The face of the target presented here, a Neisseria AAA domain-containing protein of the NadR/Ttd14 type, poses a mixed chemical problem. Aromatic residues (W4, F36, F39, W73, W91) offer broad greasy surfaces, but charges of both signs sit among them: R7, K70, K75 and R102 on one side of the ledger, E71, D74, D94, E96 and E98 on the other. A binder has to cover the rings while putting each of its own charges near an opposite one, and a charge that suits one spot may be repelled a short distance away.

The binder is a 90-residue miniprotein. All the structures and binding outcomes described here came from computer prediction, and none has been measured in the laboratory.

Target sequence: MAIWNYRYYFIPSAAIRNKFNANKDIILDEYRSNGFQNFNENKSFENYFIDNNVILLSIINEAKKQLKLKESWDKDAIMFCDNFGNSLTVWPDDIECELDLRFDYTKFIQKTIDWAIKYNCLLVIEKTGNVVSPNINNLMYEIKAYLESKP

Starting binder, the first parent sequence: GRAEIIVFIKNKEQAKKIQEIFVKVSKEVAKELGIKIEIEDDPEEPDLVIVKISKDNLEKFLKLVKEKFKEKIEKEKDLKVDLSDVFSVS

Folding the sequences together gives this model.
């Protein structure tokens, strides 16, 4: 169910720097779901990786070392998972992480935060659209706020 | 690209049974078309099912799923389903 699935995305810092003030409270509405999305068949995201393709390859290489390859339902994606239902998926224009909040996600988020730091990426939170620095406290704060907001 | 098909089941009393039928139909259609999908369902929230699918497969999959789901639901005389309200695709 969507209430236990928690998505965040990598976004290259360089792609944000010129478009948004690097101060506080950057919100990317195209990533925001507000719970149950009304999806149009032609919905698209802006490609923040168009000048940063090396980041996609670097994340794939990291995931090959530390995660399991997952059978892909999309020919354009390379999908990875751990043993706890957490997944990382790389498209030509997107890096998506999805947690299963019912099980152990702590080691998974630490790995992805380390990679975001290493390759100069920020994180975009699906539930809020917030762009946050790749920091365990920032991500855990967002997750805890979501869990506390549930009925 | 990717797409998500959101199925919202308004009949809460029968949502679990309707969800089971939809999930079974979705798997049968995916096998028939030779495509891969990922289904997110939760027994604790049976009124919501999400199907993850490639955009390339979306139209063909959705058309066939709607047809077969309608057929199976209409055979279940004890189900109160308004088929016009079951599917939401964005």
């Amino acid at each position: 169910m969507a209430i236990w699935n928690y998505r965040y995305y990598f976004i290259p810092s360089a792609a944000i720097r010129n478009k948004f003030n690097a101060n506080k409270d950057i919100i990317l509405d195209e990533y925001r779901s507000n719970g149950f999305q009304n999806f149009n068949e032609n919905k698209s995201f802006e490609n923040y990786f168009i000048d940063n393709n090396v980041i996609l390859l670097s994340i794939i290489n990291e995931a090959k070392k530390q995660l399991k390859l997952k059978e892909s339902w999309d020919k354009d994606a390379i999908m990875f998972c751990d043993n706890f239902g957490n997944s990382l998926t790389v498209w030509p224009d997107d890096i998506e992480c999805e947690l299963d909040l019912r099980f152990d996600y702590t080691k998974f988020i630490q790995k992805t935060i380390d990679w975001a730091i290493k390759y100069n990426c920020l994180l975009v939170i699906e539930k809020t659209g917030n762009v946050v620095s790749p920091n365990i406290n920032n991500l855990m704060y967002e997750i805890k706020a979501y869990l506390e907001s549930k009925p | 690209g990717r797409a998500e098909i959101i199925v919202f089941i308004k009949n809460k009393e029968q949502a679990k049974k309707i969800q089971e039928i939809f999930v079974k139909v979705s798997k049968e259609v995916a096998k028939e078309l030779g495509i891969k999908i990922e289904i997110e369902d939760d027994p604790e929230e049976p009124d919501l099912v999400i199907v993850k699918i490639s955009k390339d497969n979306l139209e063909k999959f959705l058309k066939l799923v709607k047809e077969k789901f309608k057929e199976k639901i209409e055979k279940e005389k004890d189900l109160k389903v308004d088929l016009s309200d079951v599917f939401s695709v964005s």

In the starting model, binder R2 lay against target W73 and W91 and formed a salt bridge with D94. Binder E4 paired with target R7, K36 with E71, E38 with K70, and K52 with E98. Binder L48 and I50 covered target A2.

### Round 1: F87L

The mutation F87L, in a loop near the binder's C-terminus, was predicted to be tolerated, with no real change in binding, and the parent sequence stayed as it was. Neither the phenylalanine nor the leucine held a lasting contact with the target. Trading one greasy side chain for a smaller one probably mattered little because neither was engaged there.

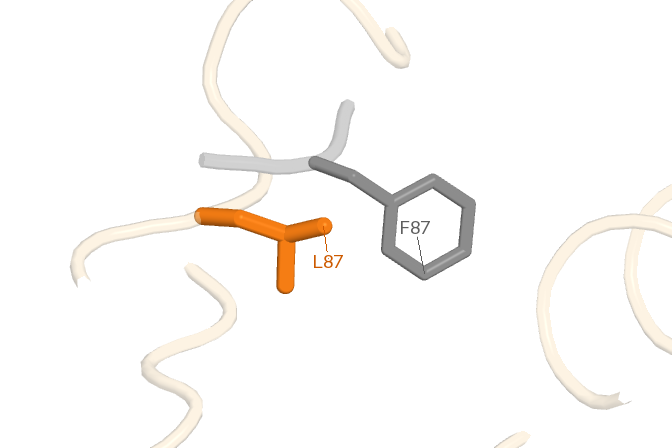
Close-up of F87L, with the old side chain gray and the new one orange; target residues would be blue, but none is close enough to be drawn. Only one of the repeated predictions is pictured each time, with dashes for its possible hydrogen bonds; the description keeps to bonds found in a majority of the models.

### Round 2: E38M

The mutation E38M, on the binder's second strand, came out behind in the prediction, so E38 was kept. In the parent sequence this glutamate formed a salt bridge with target K70, hydrogen-bonded to W73 and lay against that ring. The model gave no reliable placement for the methionine variant, so its new contacts cannot be read. A likely reason for the loss is that methionine has no charge to offer K70.

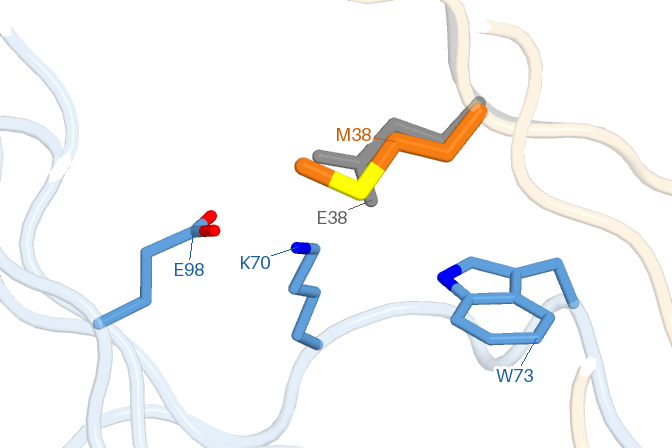
E38M laid onto the earlier design's pose, near target residues K70, W73 and E98.

### Round 3: R2K, E40L and I53V

Together, R2K, E40L and I53V were predicted to bind about as well as the parent sequence, and none was carried forward. K2 still covered target W73 and W91, but its salt bridge moved from D94 to E96, and it now sat near the like-charged R7. L40 gave up a hydrogen bond to target N5 and lay against W4 instead. Residue 53 only grazed W73 before and after. The whole pose shifted, so the separate effects cannot be untangled, though lysine's positive charge may explain why position 2 kept an acidic partner.

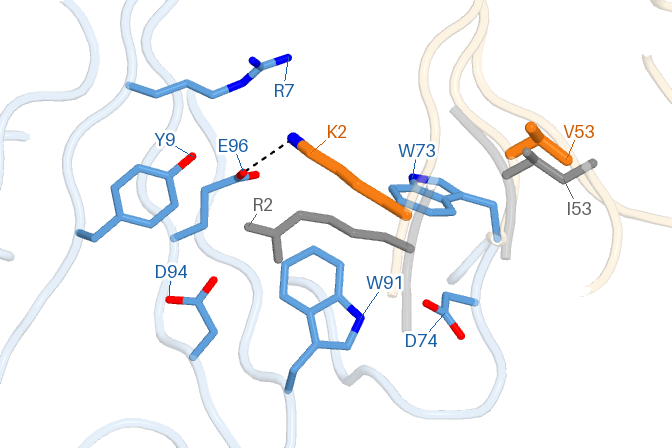
R2K and I53V beside target residues R7, Y9, W73, D74, W91, D94 and E96.

### Round 4: E4W

The predicted effect of E4W, on the binder's first strand, was neutral, and E4 stayed in the parent sequence. The glutamate had formed a salt bridge with target R7. The tryptophan lost that pairing but lay across R7 and F39, while elsewhere binder F8 came to rest on target F36. Broad aromatic contact may have made up for the missing charge.

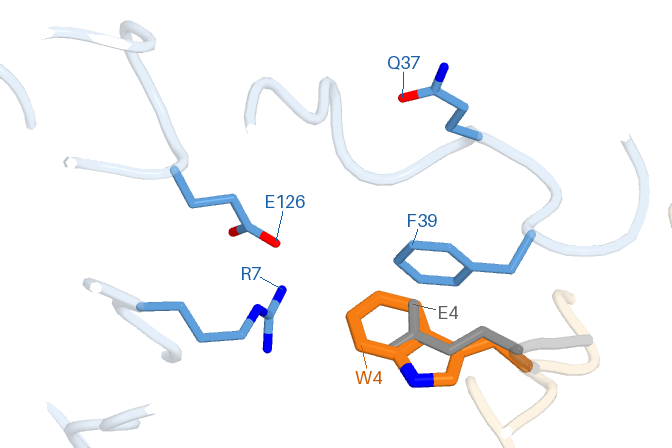
E4W beside target residues R7, Q37, F39 and E126.

### Round 5: K36Y and L58M

The pair K36Y and L58M was less likely to bind than the parent sequence, by the model, and both were dropped. K36, in a binder loop, had formed a salt bridge with target E71 and lain along W73. L58, on the second helix, had no lasting target contact. The variant's pose was too uncertain to show what the new side chains did. Tyrosine cannot supply the positive charge that E71 had been paired with, which may account for the drop, but the two mutations were never separated.

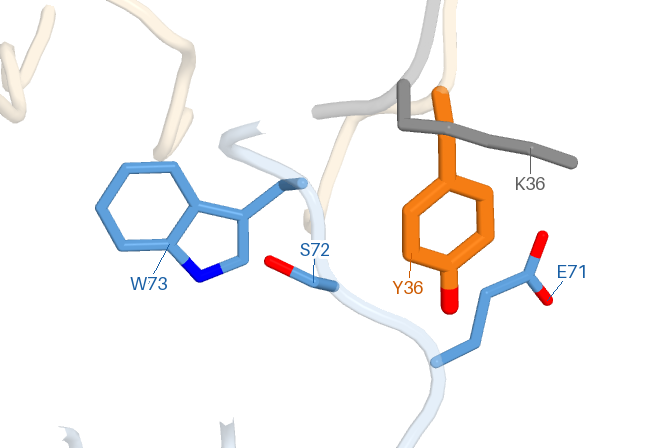
K36Y beside target residues E71, S72 and W73.

### Round 6: E45K

The mutation E45K, which reverses a charge in a binder loop, came out ahead in the prediction and was carried forward. The glutamate had only brushed target M1 and I3. The lysine side chain formed a hydrogen bond to the backbone of M1, which plausibly contributed to the gain. The pose also moved: binder R2 swapped its salt bridge with D94 for one with E96, so the new contact at position 45 may not be the whole story.

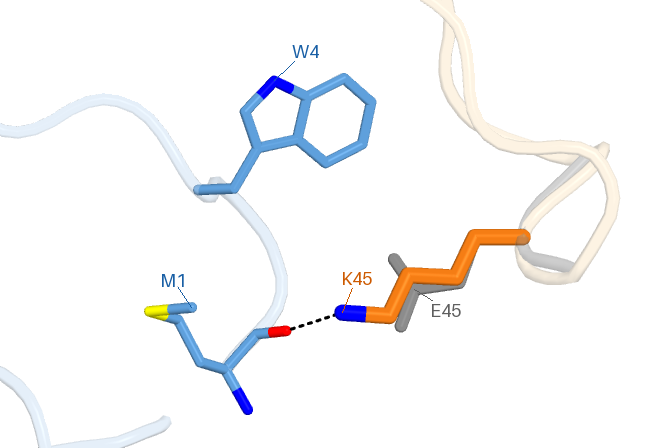
E45K, with the old binder laid onto the new pose, beside target residues M1 and W4.

### Round 7: R2D and K55R

The pair R2D and K55R was predicted to be severely damaging, and the parent sequence was left unchanged. R2 had lain against target R7, W73 and W91 and paired with E96, whereas K55, on the second helix, scarcely met K43 and F45. No trustworthy pose emerged for the variant. Reversing the charge at position 2 would set an acid near the target's own acids, a likely source of repulsion, although K55R changed at the same time.

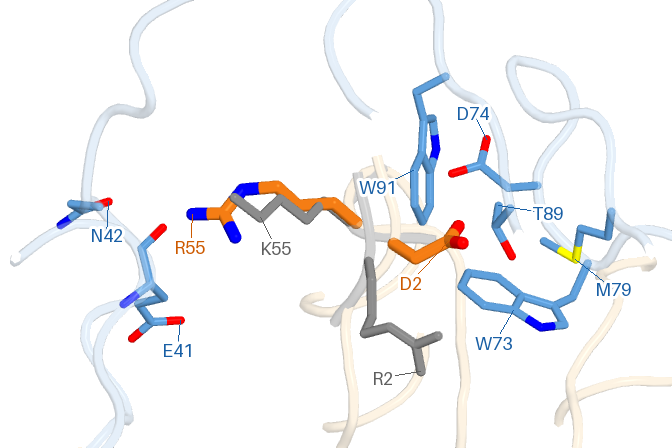
R2D and K55R laid onto the earlier design's pose, near target residues E41, N42, W73, D74, M79, T89 and W91.

### Round 8: S90R

The mutation S90R, at the binder's last residue, was predicted to be advantageous and joined the parent sequence. The serine had only skimmed target N38 and F39. The arginine hydrogen-bonded to N5, though it also came near the like-charged R7 and K127. Nearby, binder E4 gained a hydrogen bond to N5 as E40 lost its own, and L58 settled on F39. The longer, polar arginine could reach a partner that serine did not, which may explain the gain despite the crowding of positive charge.

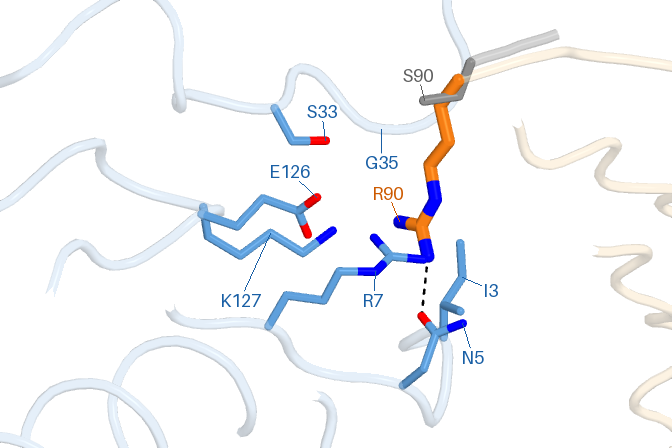
S90R beside target residues I3, N5, R7, S33, G35, E126 and K127.

### Round 9: R2E and S88N

With R2E and S88N together, the variant fell far behind in the prediction, and neither was kept. In the parent sequence R2 covered target W73 and W91 and formed salt bridges with E96 and E126, while S88 made only slight contact with Q37. The variant had no dependable pose to examine. A glutamate at position 2 would probably be repelled by the acids that the arginine had been pairing with, but S88N may have played some part.

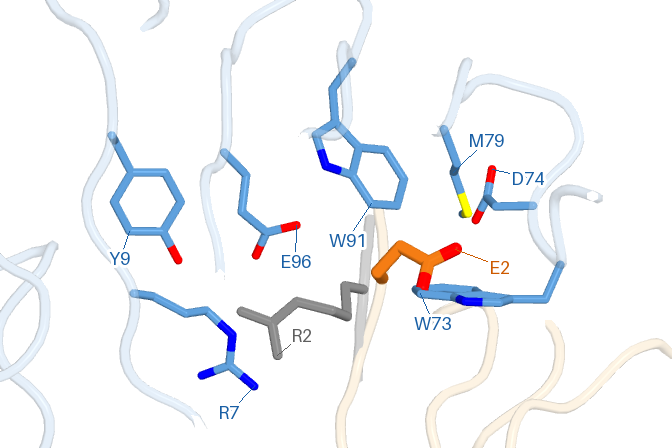
R2E laid onto the earlier design's pose, near target residues R7, Y9, W73, D74, M79, W91 and E96.

### Round 10: D56E

The mutation D56E, on the binder's second helix, left predicted binding essentially unchanged, and D56 remained. Both acids came only marginally close to target K75. The charge was the same and the contact slight either way, so little difference would be expected.

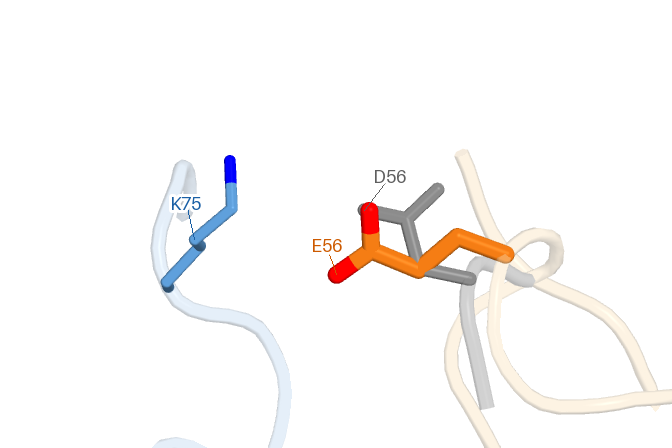
D56E beside target residue K75.

### Round 11: V86Q, F87L and S88P

The triple change V86Q, F87L and S88P was more likely to bind, by the model, and all three were carried forward. Q86 made no lasting target contact, as V86 had not. L87 now lay on target F39 and shared a backbone-to-backbone hydrogen bond with it, while P88 rested on F36, where S88 had just touched Q37. Added greasy contact with the two phenylalanines may have helped. F87L had made no difference alone in the starting design, so the gain cannot be assigned to it, or to either of its companions.

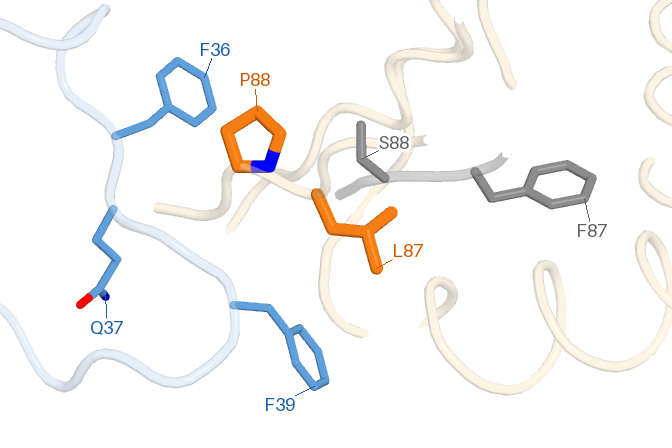
F87L and S88P, with the old binder laid onto the new pose, beside target residues F36, Q37 and F39.

### Round 12: K45Y

The mutation K45Y was tolerated in the prediction, with no clear gain or loss, and K45 stayed. By this point the lysine was lying against target W4. The tyrosine covered W4 and I3, and binder E4 gained a hydrogen bond to the backbone of M1, but the backbone bond between L87 and F39 disappeared. An aromatic ring seems able to replace lysine's contact with W4.

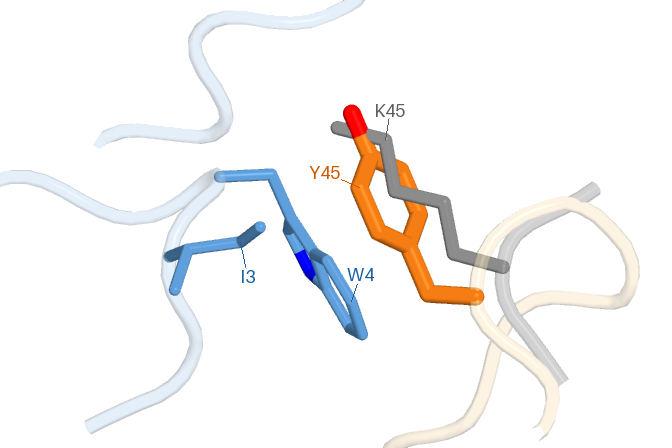
K45Y beside target residues I3 and W4.

### Round 13: K36N, V89S and R90V

The combination K36N, V89S and R90V was predicted to be heavily damaging, and the parent sequence was retained. N36 still touched target E71 and W73, but with hydrogen bonds in place of the salt bridge. S89 lost the backbone bond to Q37 and most of V89's contact with F39. V90 lost everything R90 had held: a hydrogen bond to Y31, contact with F45 and a salt bridge with D94. Losing two positive charges that faced acids is a reasonable explanation, though the three effects cannot be separated.

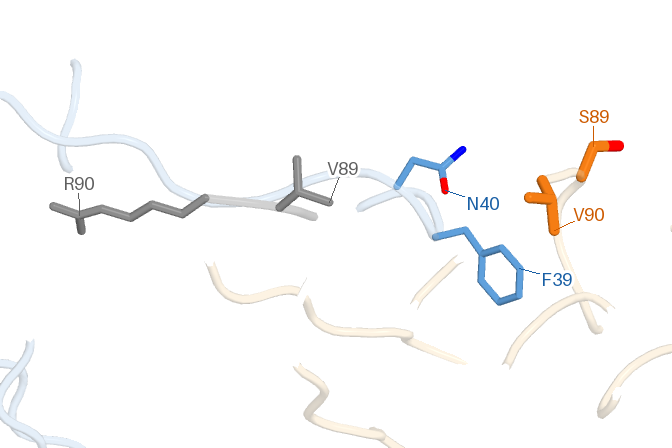
V89S and R90V, with the old binder laid onto the new pose, beside target residues F39 and N40.

### Round 14: E40D and D41F

The predicted effect of E40D and D41F together was positive, and both entered the parent sequence. E40 had hydrogen-bonded to target N5 while sitting near the like-charged E98. The shorter D40 instead hydrogen-bonded to W4 and lay against it, without the crowding at E98. Residue 41 met W4 and R102 only lightly, before and after. Relief from E98 may have helped, but the contacts do not show what F41 contributed.

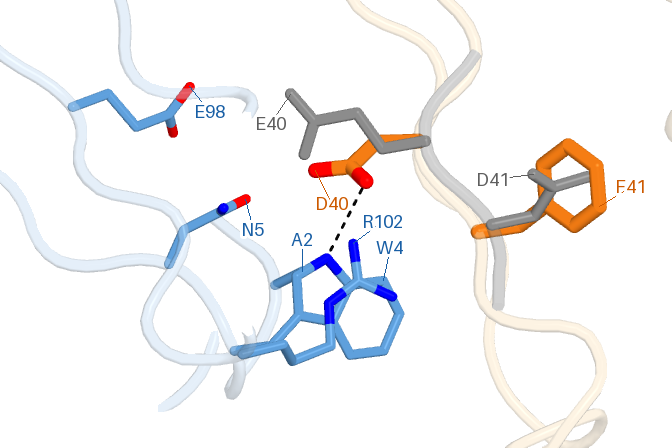
E40D and D41F beside target residues A2, W4, N5, E98 and R102.

### Round 15: R2N and I37L

The pair R2N and I37L came out far behind in the prediction, and the parent sequence stood. N2 still lay on target W73 and W91 but lost the salt bridge with D94. I37 had made only faint contact with W73, and L37 made none that lasted. Binder E38 also lost its hydrogen bond to W73. Asparagine is polar but uncharged, so contact with the rings was apparently not enough without the positive charge, with the caveat that I37L came along too.

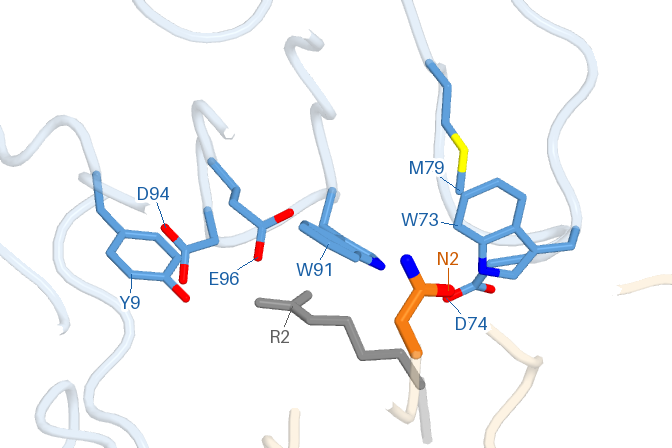
R2N beside target residues Y9, W73, D74, M79, W91, D94 and E96.

### The overall best

The best design was the parent sequence left by round 14, carrying E40D, D41F, E45K, V86Q, F87L, S88P and S90R. It was predicted to bind far better than the starting design.

Best binder: GRAEIIVFIKNKEQAKKIQEIFVKVSKEVAKELGIKIEIDFDPEKPDLVIVKISKDNLEKFLKLVKEKFKEKIEKEKDLKVDLSDQLPVR

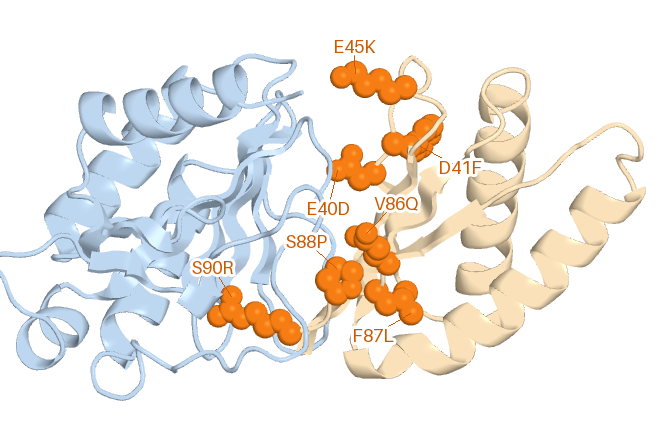
The whole complex, target pale blue and binder pale orange, with the side chains that differ from the starting design shown as orange spheres.

### What this target wants from a binder

The predictions favor a positive side chain at binder position 2, lying on target W73 and W91 and facing D94 and E96. Lysine was tolerated there within a triple change, while aspartate, glutamate and asparagine each appeared in variants that fell far behind. Each had a companion mutation, but the pattern argues against acids and against losing the charge.

A lysine at position 36, facing E71, and an acid at position 38, facing K70, also look worth keeping. The evidence is cleaner for position 38, where methionine was tested alone. Position 4 is more forgiving: glutamate pairs with R7, and tryptophan did about as well in the starting design.

Near the target's first residues, position 45 favors lysine over glutamate, with tyrosine a reasonable substitute beside W4. At position 40, aspartate looks promising, though it was tested only alongside F41. At the C-terminus, arginine at position 90 improved on serine, and in the final model it pairs with D94. The stretch from 86 to 88 did better as glutamine, leucine and proline, credited only as a set. Changes that barely meet the target, such as D56E, offer little.

Above all, the predictions favor matching charges before adding greasy surface, and they warn against leaving the acids around W73 and W91 without a positive partner.